# Editing a minibinder for ribosomal protein uS15

The target is the small ribosomal subunit protein uS15 from an unclassified member of the Elusimicrobiota.

Target sequence: MAITKEAKKTIIDEYRANPKDSGSSAVQIAILTRQIENLANHFKAASKDYASRQGLLKMVSRRKQLLNYLKKSSPERYQQIIQKLDLRK

Starting binder sequence: SEEEEEIVEEFKEFMEGLIEIAREEVKKLKSPEEAEELVKFFKEVFKEVWEIFLRTHGLPPEDFEDAFDEIIEELEEVVSS

Structure prediction before any mutation:
Amino acid sequence: MAITKEAKKTIIDEYRANPKDSGSSAVQIAILTRQIENLANHFKAASKDYASRQGLLKMVSRRKQLLNYLKKSSPERYQQIIQKLDLRK
Amino acid sequence: SEEEEEIVEEFKEFMEGLIEIAREEVKKLKSPEEAEELVKFFKEVFKEVWEIFLRTHGLPPEDFEDAFDEIIEELEEVVSS
Repeated sequence: MAITKEAKKTIIDEYRANPKDSGSSAVQIAILTRQIENLANHFKAASKDYASRQGLLKMVSRRKQLLNYLKKSSPERYQQIIQKLDLRK
Repeated sequence: SEEEEEIVEEFKEFMEGLIEIAREEVKKLKSPEEAEELVKFFKEVFKEVWEIFLRTHGLPPEDFEDAFDEIIEELEEVVSS
């Protein structure tokens, strides 16, 4: 059986359309930021296989989509999370 | 320096791996317009990944724009035929 219409939509939604829950969005952004930083700090160990590269691309893509959603739906939360990310540097 | 060039070359190889993933995702789309939008989104994501990796290793991204431009040119080829 070929890839179903629903499966294709799920893949596209995963990369382009993010979760619609703005409260969960801020939590997910924070978790993703920690995971991305861990991966970047251990670049050589994490970058050796395809799954790690795919995971990184998905994490950064998802974080960016969540940030864009938050910017539109909750600008004050967006500013808070951006400031918090800067403070952790 | 030689150390900086080695790290940047490793990042370029990593980014080429990301281009392969982008190519596979574009192949799943039937609409050329959706493919172009996805690649535009990937360009933004690739820029963030590139900057994160360089900053994590103490390298200013502005010093390596030429290397990044090469990566983006390769990514753009995913859409063109």

Every structure and every effect on binding described here is computed, not measured in a laboratory.

1. The starting binder is the first best design so far. Its Glu44, on helix 2, packs against the target's Lys64 and forms a salt bridge with it, while Glu25, on helix 1, has no lasting contact with the target. What happens with Glu25→Gln + Glu44→Gln, which swaps two acids for their neutral look-alikes? The pair is predicted to be deleterious, so the starting design stays. Neither glutamine can be placed reliably against the target. Glutamine has no charge to offer Lys64, which may be part of the cause, but the two edits came together and their effects can't be separated.

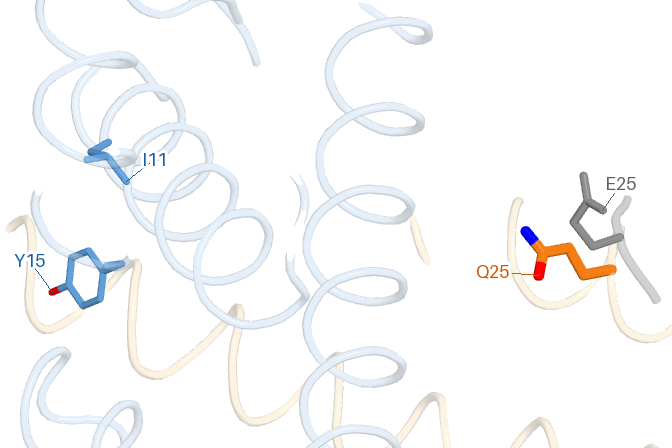
Close-up of Glu25→Gln, with the old side chain in gray, the new one in orange and the target's Ile11 and Tyr15 in blue. The close-ups each come from a single predicted structure, whose polar contacts are dashed; the discussion ignores those that don't recur across predictions.

2. Phe14, in helix 1, packs against four target residues: Phe43, Ser47, Arg53 and Leu56. Could a long, positively charged side chain do its job, as in Phe14→Arg? This edit is predicted to impair binding, and it is not kept. The prediction no longer settles on a dependable placement for the binder. A likely reason is charge: the new arginine would arrive beside the target's own Arg53.

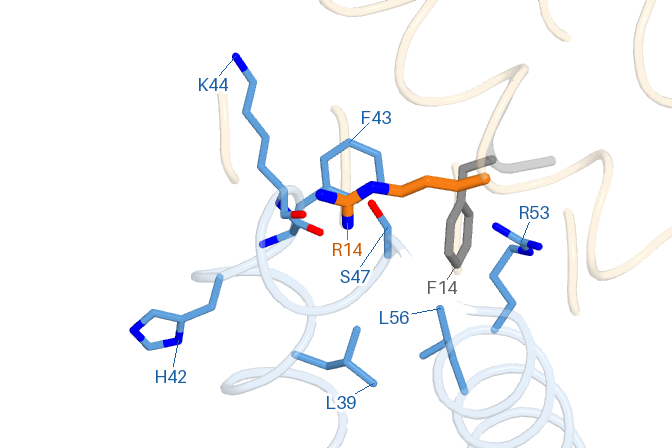
Close-up of Phe14→Arg, laid onto the earlier design's pose, near the target's Phe43, Ser47, Arg53 and Leu56.

3. Glu48, on helix 2, forms salt bridges with two basic target residues, Arg63 and Lys64. Would the interface hold with Glu48→Pro? The predicted effect is negative, and the best design so far is unchanged. No trustworthy arrangement of the two proteins emerges, so there are no new contacts to read. Proline has no charge to pair with Arg63 and Lys64, which probably contributes, as may its poor fit within a helix.

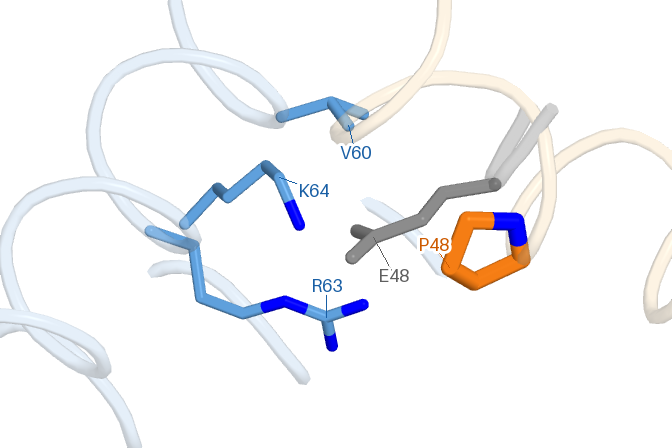
Close-up of Glu48→Pro, laid onto the earlier design's pose, with the target's Val60, Arg63 and Lys64.

4. Glu51 is also on helix 2, but it has no lasting contact with the target. Does shortening it by one carbon, with Glu51→Asp, matter? The mutant is predicted to be neutral, and the edit is not carried forward. Asp51 touches nothing on the target either, although Glu48 loses its salt bridge with Lys64 in this model. The edit keeps the negative charge at a position with no partner, so a small effect is unsurprising.

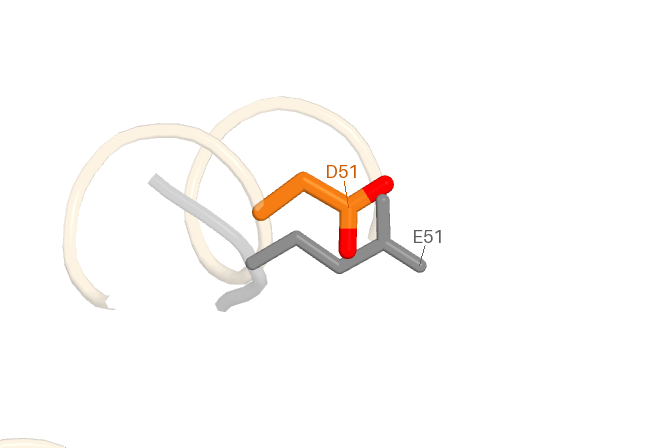
Close-up of Glu51→Asp, where no target residue is close enough to be drawn.

5. Glu10, on helix 1, forms a salt bridge with the target's Lys44. What if that charge gives way to a flexible, greasy side chain, Glu10→Met? Binding is predicted to stay about the same, so the best design so far keeps its glutamate. Met10 packs against Phe43 and Lys44 instead. Perhaps the new nonpolar contact makes up for the lost ion pair.

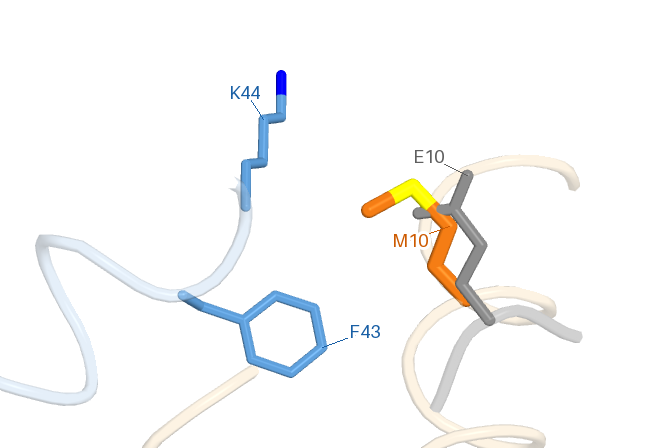
Close-up of Glu10→Met beside the target's Phe43 and Lys44.

6. Back to Phe14, which still packs on the target's Phe43, Ser47, Arg53 and Leu56. Is a small acid, Phe14→Asp, any different from the arginine tried there? This time the predicted effect is neutral, and phenylalanine stays. Asp14 packs against Arg53 and forms a salt bridge with it, while the binder shifts in its pose. Elsewhere, Glu48 loses its salt bridge with Lys64 and Ile52 loses its packing on Ile36. The opposite charge facing Arg53 probably offsets some of the lost aromatic surface.

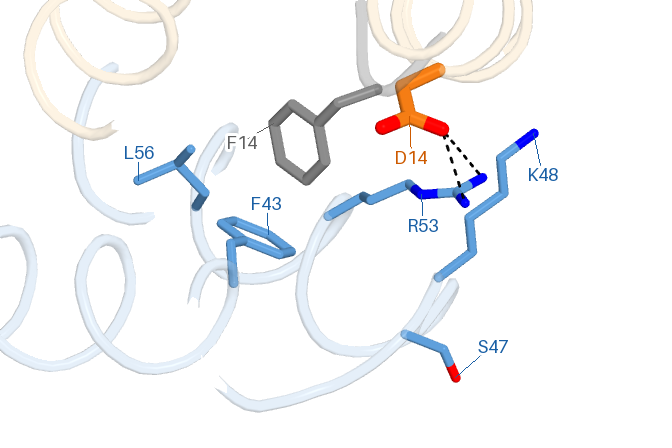
Close-up of Phe14→Asp with the target's Phe43, Ser47, Lys48, Arg53 and Leu56.

7. Near the end of helix 2, Thr56 packs on the target's Ala40 and Asn41. Does a longer, nonpolar side chain reach more, as in Thr56→Met? The mutant is predicted to be neutral and is set aside. Met56 keeps Ala40, drops Asn41, and adds Phe43 and Lys44. The pose shifts, however, and two other contacts disappear: Phe46 on Leu57 and Ile52 on Ile36. Local gains and distant losses may roughly cancel.

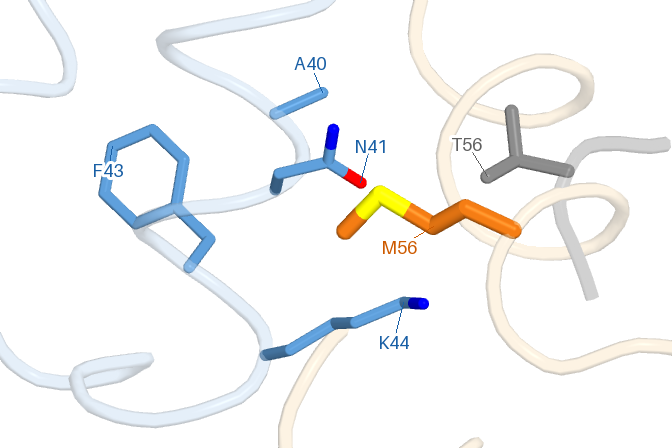
Close-up of Thr56→Met with the target's Ala40, Asn41, Phe43 and Lys44.

8. Glu34, on helix 2, makes no lasting contact with the target. Is it therefore free to become greasy, as in Glu34→Ile? The edit is predicted to be deleterious, and Glu34 is retained. The binder no longer has a reliable predicted placement. With no contact to lose at this position, the interface doesn't explain the result.

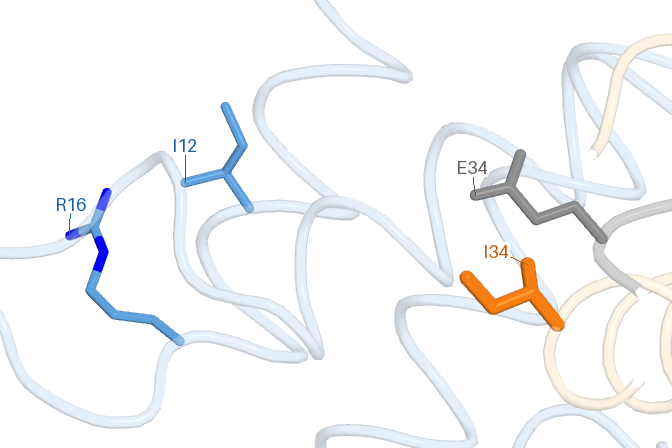
Close-up of Glu34→Ile, with the target's Ile12 and Arg16 drawn.

9. Phe46, on helix 2, packs on the target's Leu57. Can the ring carry a hydroxyl group, Phe46→Tyr, without harm? It appears so: the predicted effect is neutral, and the best design so far keeps Phe46. Tyr46 still packs on Leu57. Around it the pose shifts, with Val45 gaining Lys64 and Ile52 gaining Leu56, while Phe14 loses Leu56, Leu18 loses Arg53 and Ile21 loses Leu57. Keeping the aromatic ring probably preserves the main contact.

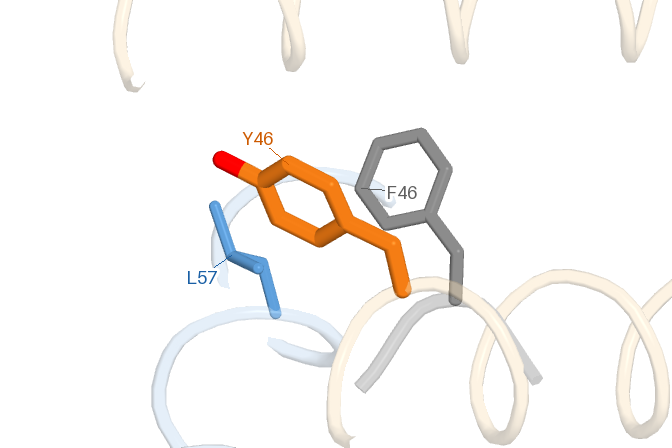
Close-up of Phe46→Tyr against the target's Leu57.

10. Glu10 has its salt bridge with the target's Lys44, and Lys28, also on helix 1, just grazes the target's Lys8. What does removing both charges do, with Glu10→Val + Lys28→Met? The double mutant is predicted to be neutral and is not adopted. Val10 makes only slight contact with Ser47, Met28 has no lasting contact, and Phe46 loses its packing on Leu57. Valine is too short to replace what glutamate reached, yet the prediction barely changes. As the edits were made together, one could be masking the other.

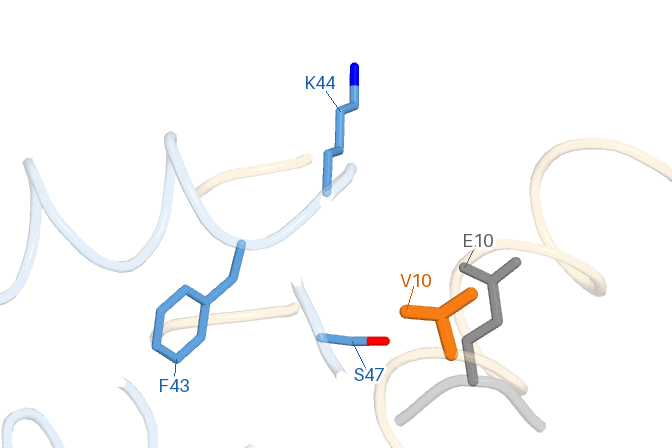
Close-up of Glu10→Val with the target's Phe43, Lys44 and Ser47.

11. Ile21, on helix 1, packs against the target's Tyr50, Arg53, Gln54 and Leu57. Does the shape of this side chain matter, if Ile21→Leu keeps its size and greasiness? Binding is predicted to be essentially unchanged, and isoleucine stays. Leu21 packs on the same four residues, though Phe46 loses Leu57. Two nonpolar side chains of equal size seem interchangeable here.

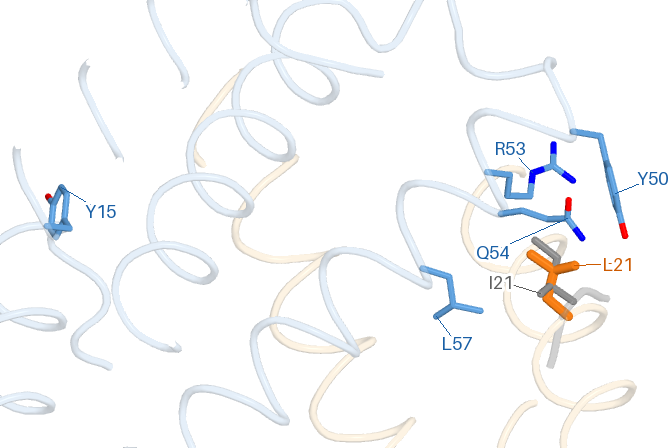
Close-up of Ile21→Leu with the target's Tyr15, Tyr50, Arg53, Gln54 and Leu57.

12. One helical turn before Ile21, Leu18 packs on the target's Arg53 and Leu57. Should a greasy contact like this be traded for a polar one, Leu18→Gln? The edit is predicted to improve binding by a large margin, and it is carried forward in the new best design so far. Gln18 still packs on Leu57. The pose shifts: Phe11 gains Arg53, Phe14 gains Gln54 and Val45 gains Lys64, while Phe14 loses Leu56, Ile21 loses Leu57 and Glu48 loses its salt bridge with Lys64. A polar side chain may sit more comfortably near Arg53 and Gln54, but the contacts alone don't account for so large an effect.

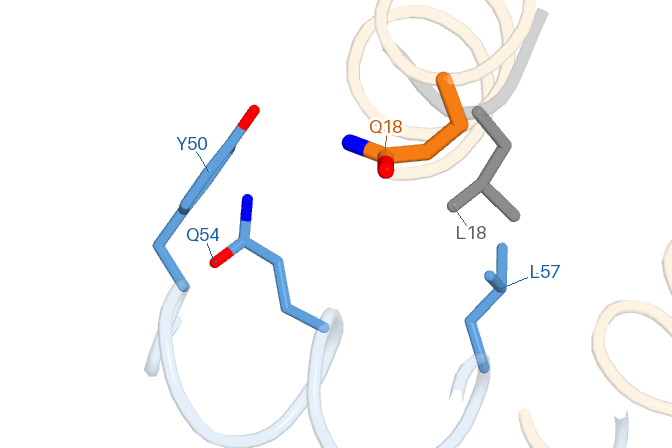
Close-up of Leu18→Gln, with the old binder laid onto the new pose and the target's Tyr50, Gln54 and Leu57 drawn.

13. In this new pose, Glu48 packs on the target's Val60 and keeps its salt bridge with Arg63. Would leucine, which suits helices and could also pack on Val60, serve instead, as Glu48→Leu? The mutant is predicted to be strongly deleterious, and Glu48 remains. The binder's placement becomes unreliable. As with proline, the negative charge near Arg63 is gone, which is the likeliest common cause.

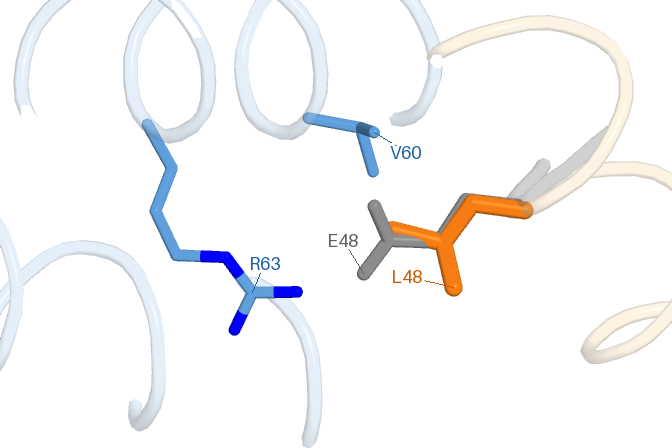
Close-up of Glu48→Leu, laid onto the earlier design's pose, with the target's Val60 and Arg63.

14. Ile52, on helix 2, now packs on the target's Leu56. Is there room for something larger, Ile52→Tyr? The predicted effect is strongly negative, so the isoleucine stays. Again, no confident arrangement of the complex results. Tyrosine is bulkier and more polar than isoleucine, and this spot probably can't accommodate it.

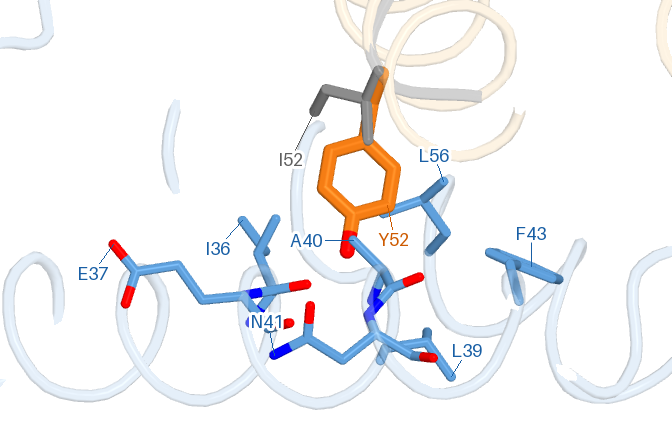
Close-up of Ile52→Tyr, laid onto the earlier design's pose, with the target's Ile36, Glu37, Leu39, Ala40, Asn41, Phe43 and Leu56.

15. Phe14 now packs on the target's Tyr50, Arg53 and Gln54. Having seen a base and an acid here, what of a larger aromatic, Phe14→Trp? The edit is predicted to be beneficial, and it joins Leu18→Gln in the best design so far. Trp14 packs on Tyr50 and Arg53, giving up Gln54, and Gln18 gains a hydrogen bond to that same Gln54. The broader aromatic surface probably suits Tyr50 and Arg53.

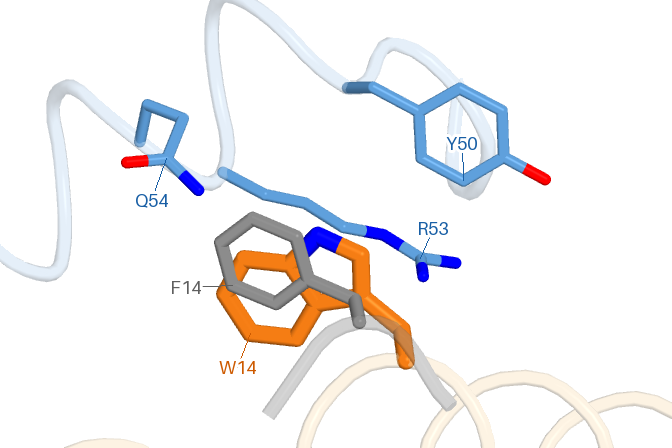
Close-up of Phe14→Trp with the target's Tyr50, Arg53 and Gln54.

16. Phe11, on helix 1, packs on the target's Arg53, and Thr56, on helix 2, packs on Phe43 and Lys44. What if both become valine, Phe11→Val + Thr56→Val? Together they are predicted to improve binding, and both are kept. Val11 has no lasting contact, whereas Val56 holds Phe43 and Lys44 and adds Ala40. Phe53 gains Phe43, Arg53 and Leu56 but loses Ser47; Val49 loses Leu56, and His57 loses its packing on Ser47. Valine's nonpolar surface may suit Ala40 and Phe43, but nothing here shows which edit deserves the credit.

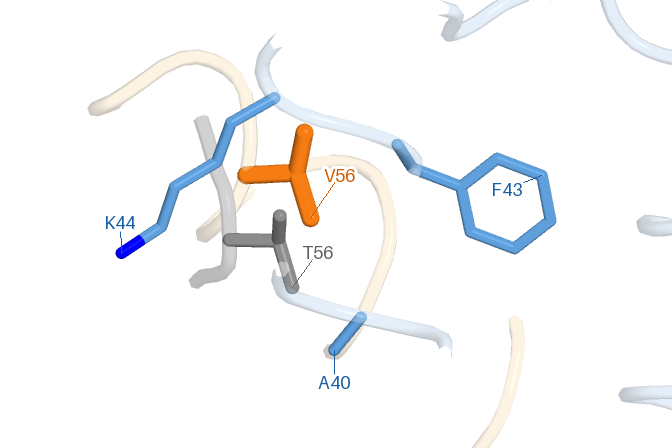
Close-up of Thr56→Val with the target's Ala40, Phe43 and Lys44.

17. Ile71 lies on helix 3 and has no lasting contact with the target. Does trimming it by one carbon, Ile71→Val, register at all? The mutant is predicted to be neutral, and the edit is not carried forward. Val71 makes no lasting contact either. A small change between similar nonpolar residues, away from the interface, gives little reason to expect more.

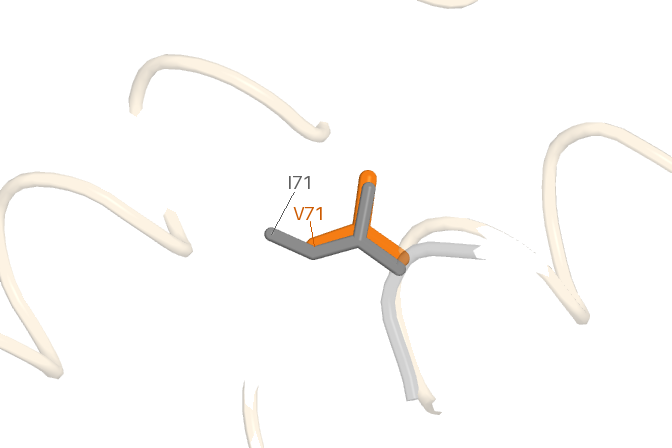
Close-up of Ile71→Val, where no target residue is close enough to be drawn.

The overall best is therefore the mutant from the sixteenth trial, carrying Leu18→Gln, Phe14→Trp, Phe11→Val and Thr56→Val. Its binding is predicted to be far better than that of the starting design.

Final binder sequence: SEEEEEIVEEVKEWMEGQIEIAREEVKKLKSPEEAEELVKFFKEVFKEVWEIFLRVHGLPPEDFEDAFDEIIEELEEVVSS

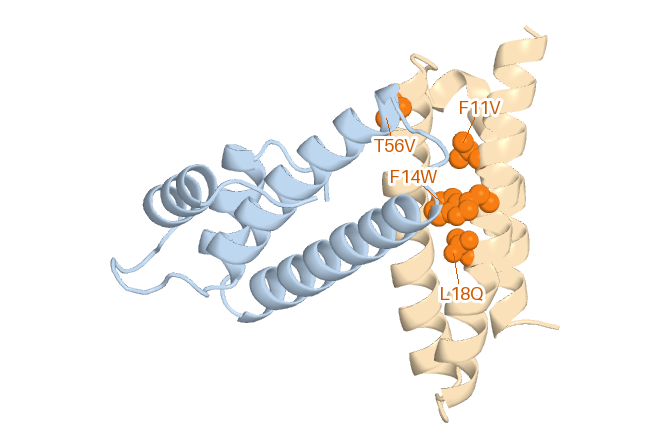
The whole final complex, with the target in pale blue, the binder in pale orange and the side chains that differ from the start as orange spheres.

What does this target want from a binder? The predictions favor two helices that mix greasy packing with well-placed acids. On helix 1, position 14 favors a large aromatic, which packs on the target's Tyr50 and Arg53; an acid is tolerated there, but a positive charge is best avoided. Position 18 favors glutamine, which packs on Leu57 and hydrogen-bonds to Gln54 in the final design. Position 10 is more forgiving: methionine is neutral, as is valine when paired with a second edit, though the final Glu10 does form a salt bridge with Arg53.

On helix 2, position 48 most clearly calls for a negative charge, facing Arg63, since both uncharged replacements are predicted to be harmful. Glu44 pairs with Lys64 and is probably worth keeping, though it was tested only alongside another edit. Position 46 accepts either phenylalanine or tyrosine against Leu57. Position 52 favors isoleucine over bulky tyrosine. Position 56 seems to suit a small nonpolar side chain near Ala40 and Phe43, but valine's benefit there can't be separated from the edit at position 11.

Finally, a residue without target contacts is not always free to change: Glu51 and Ile71 tolerate close relatives, while Glu34 does not tolerate isoleucine.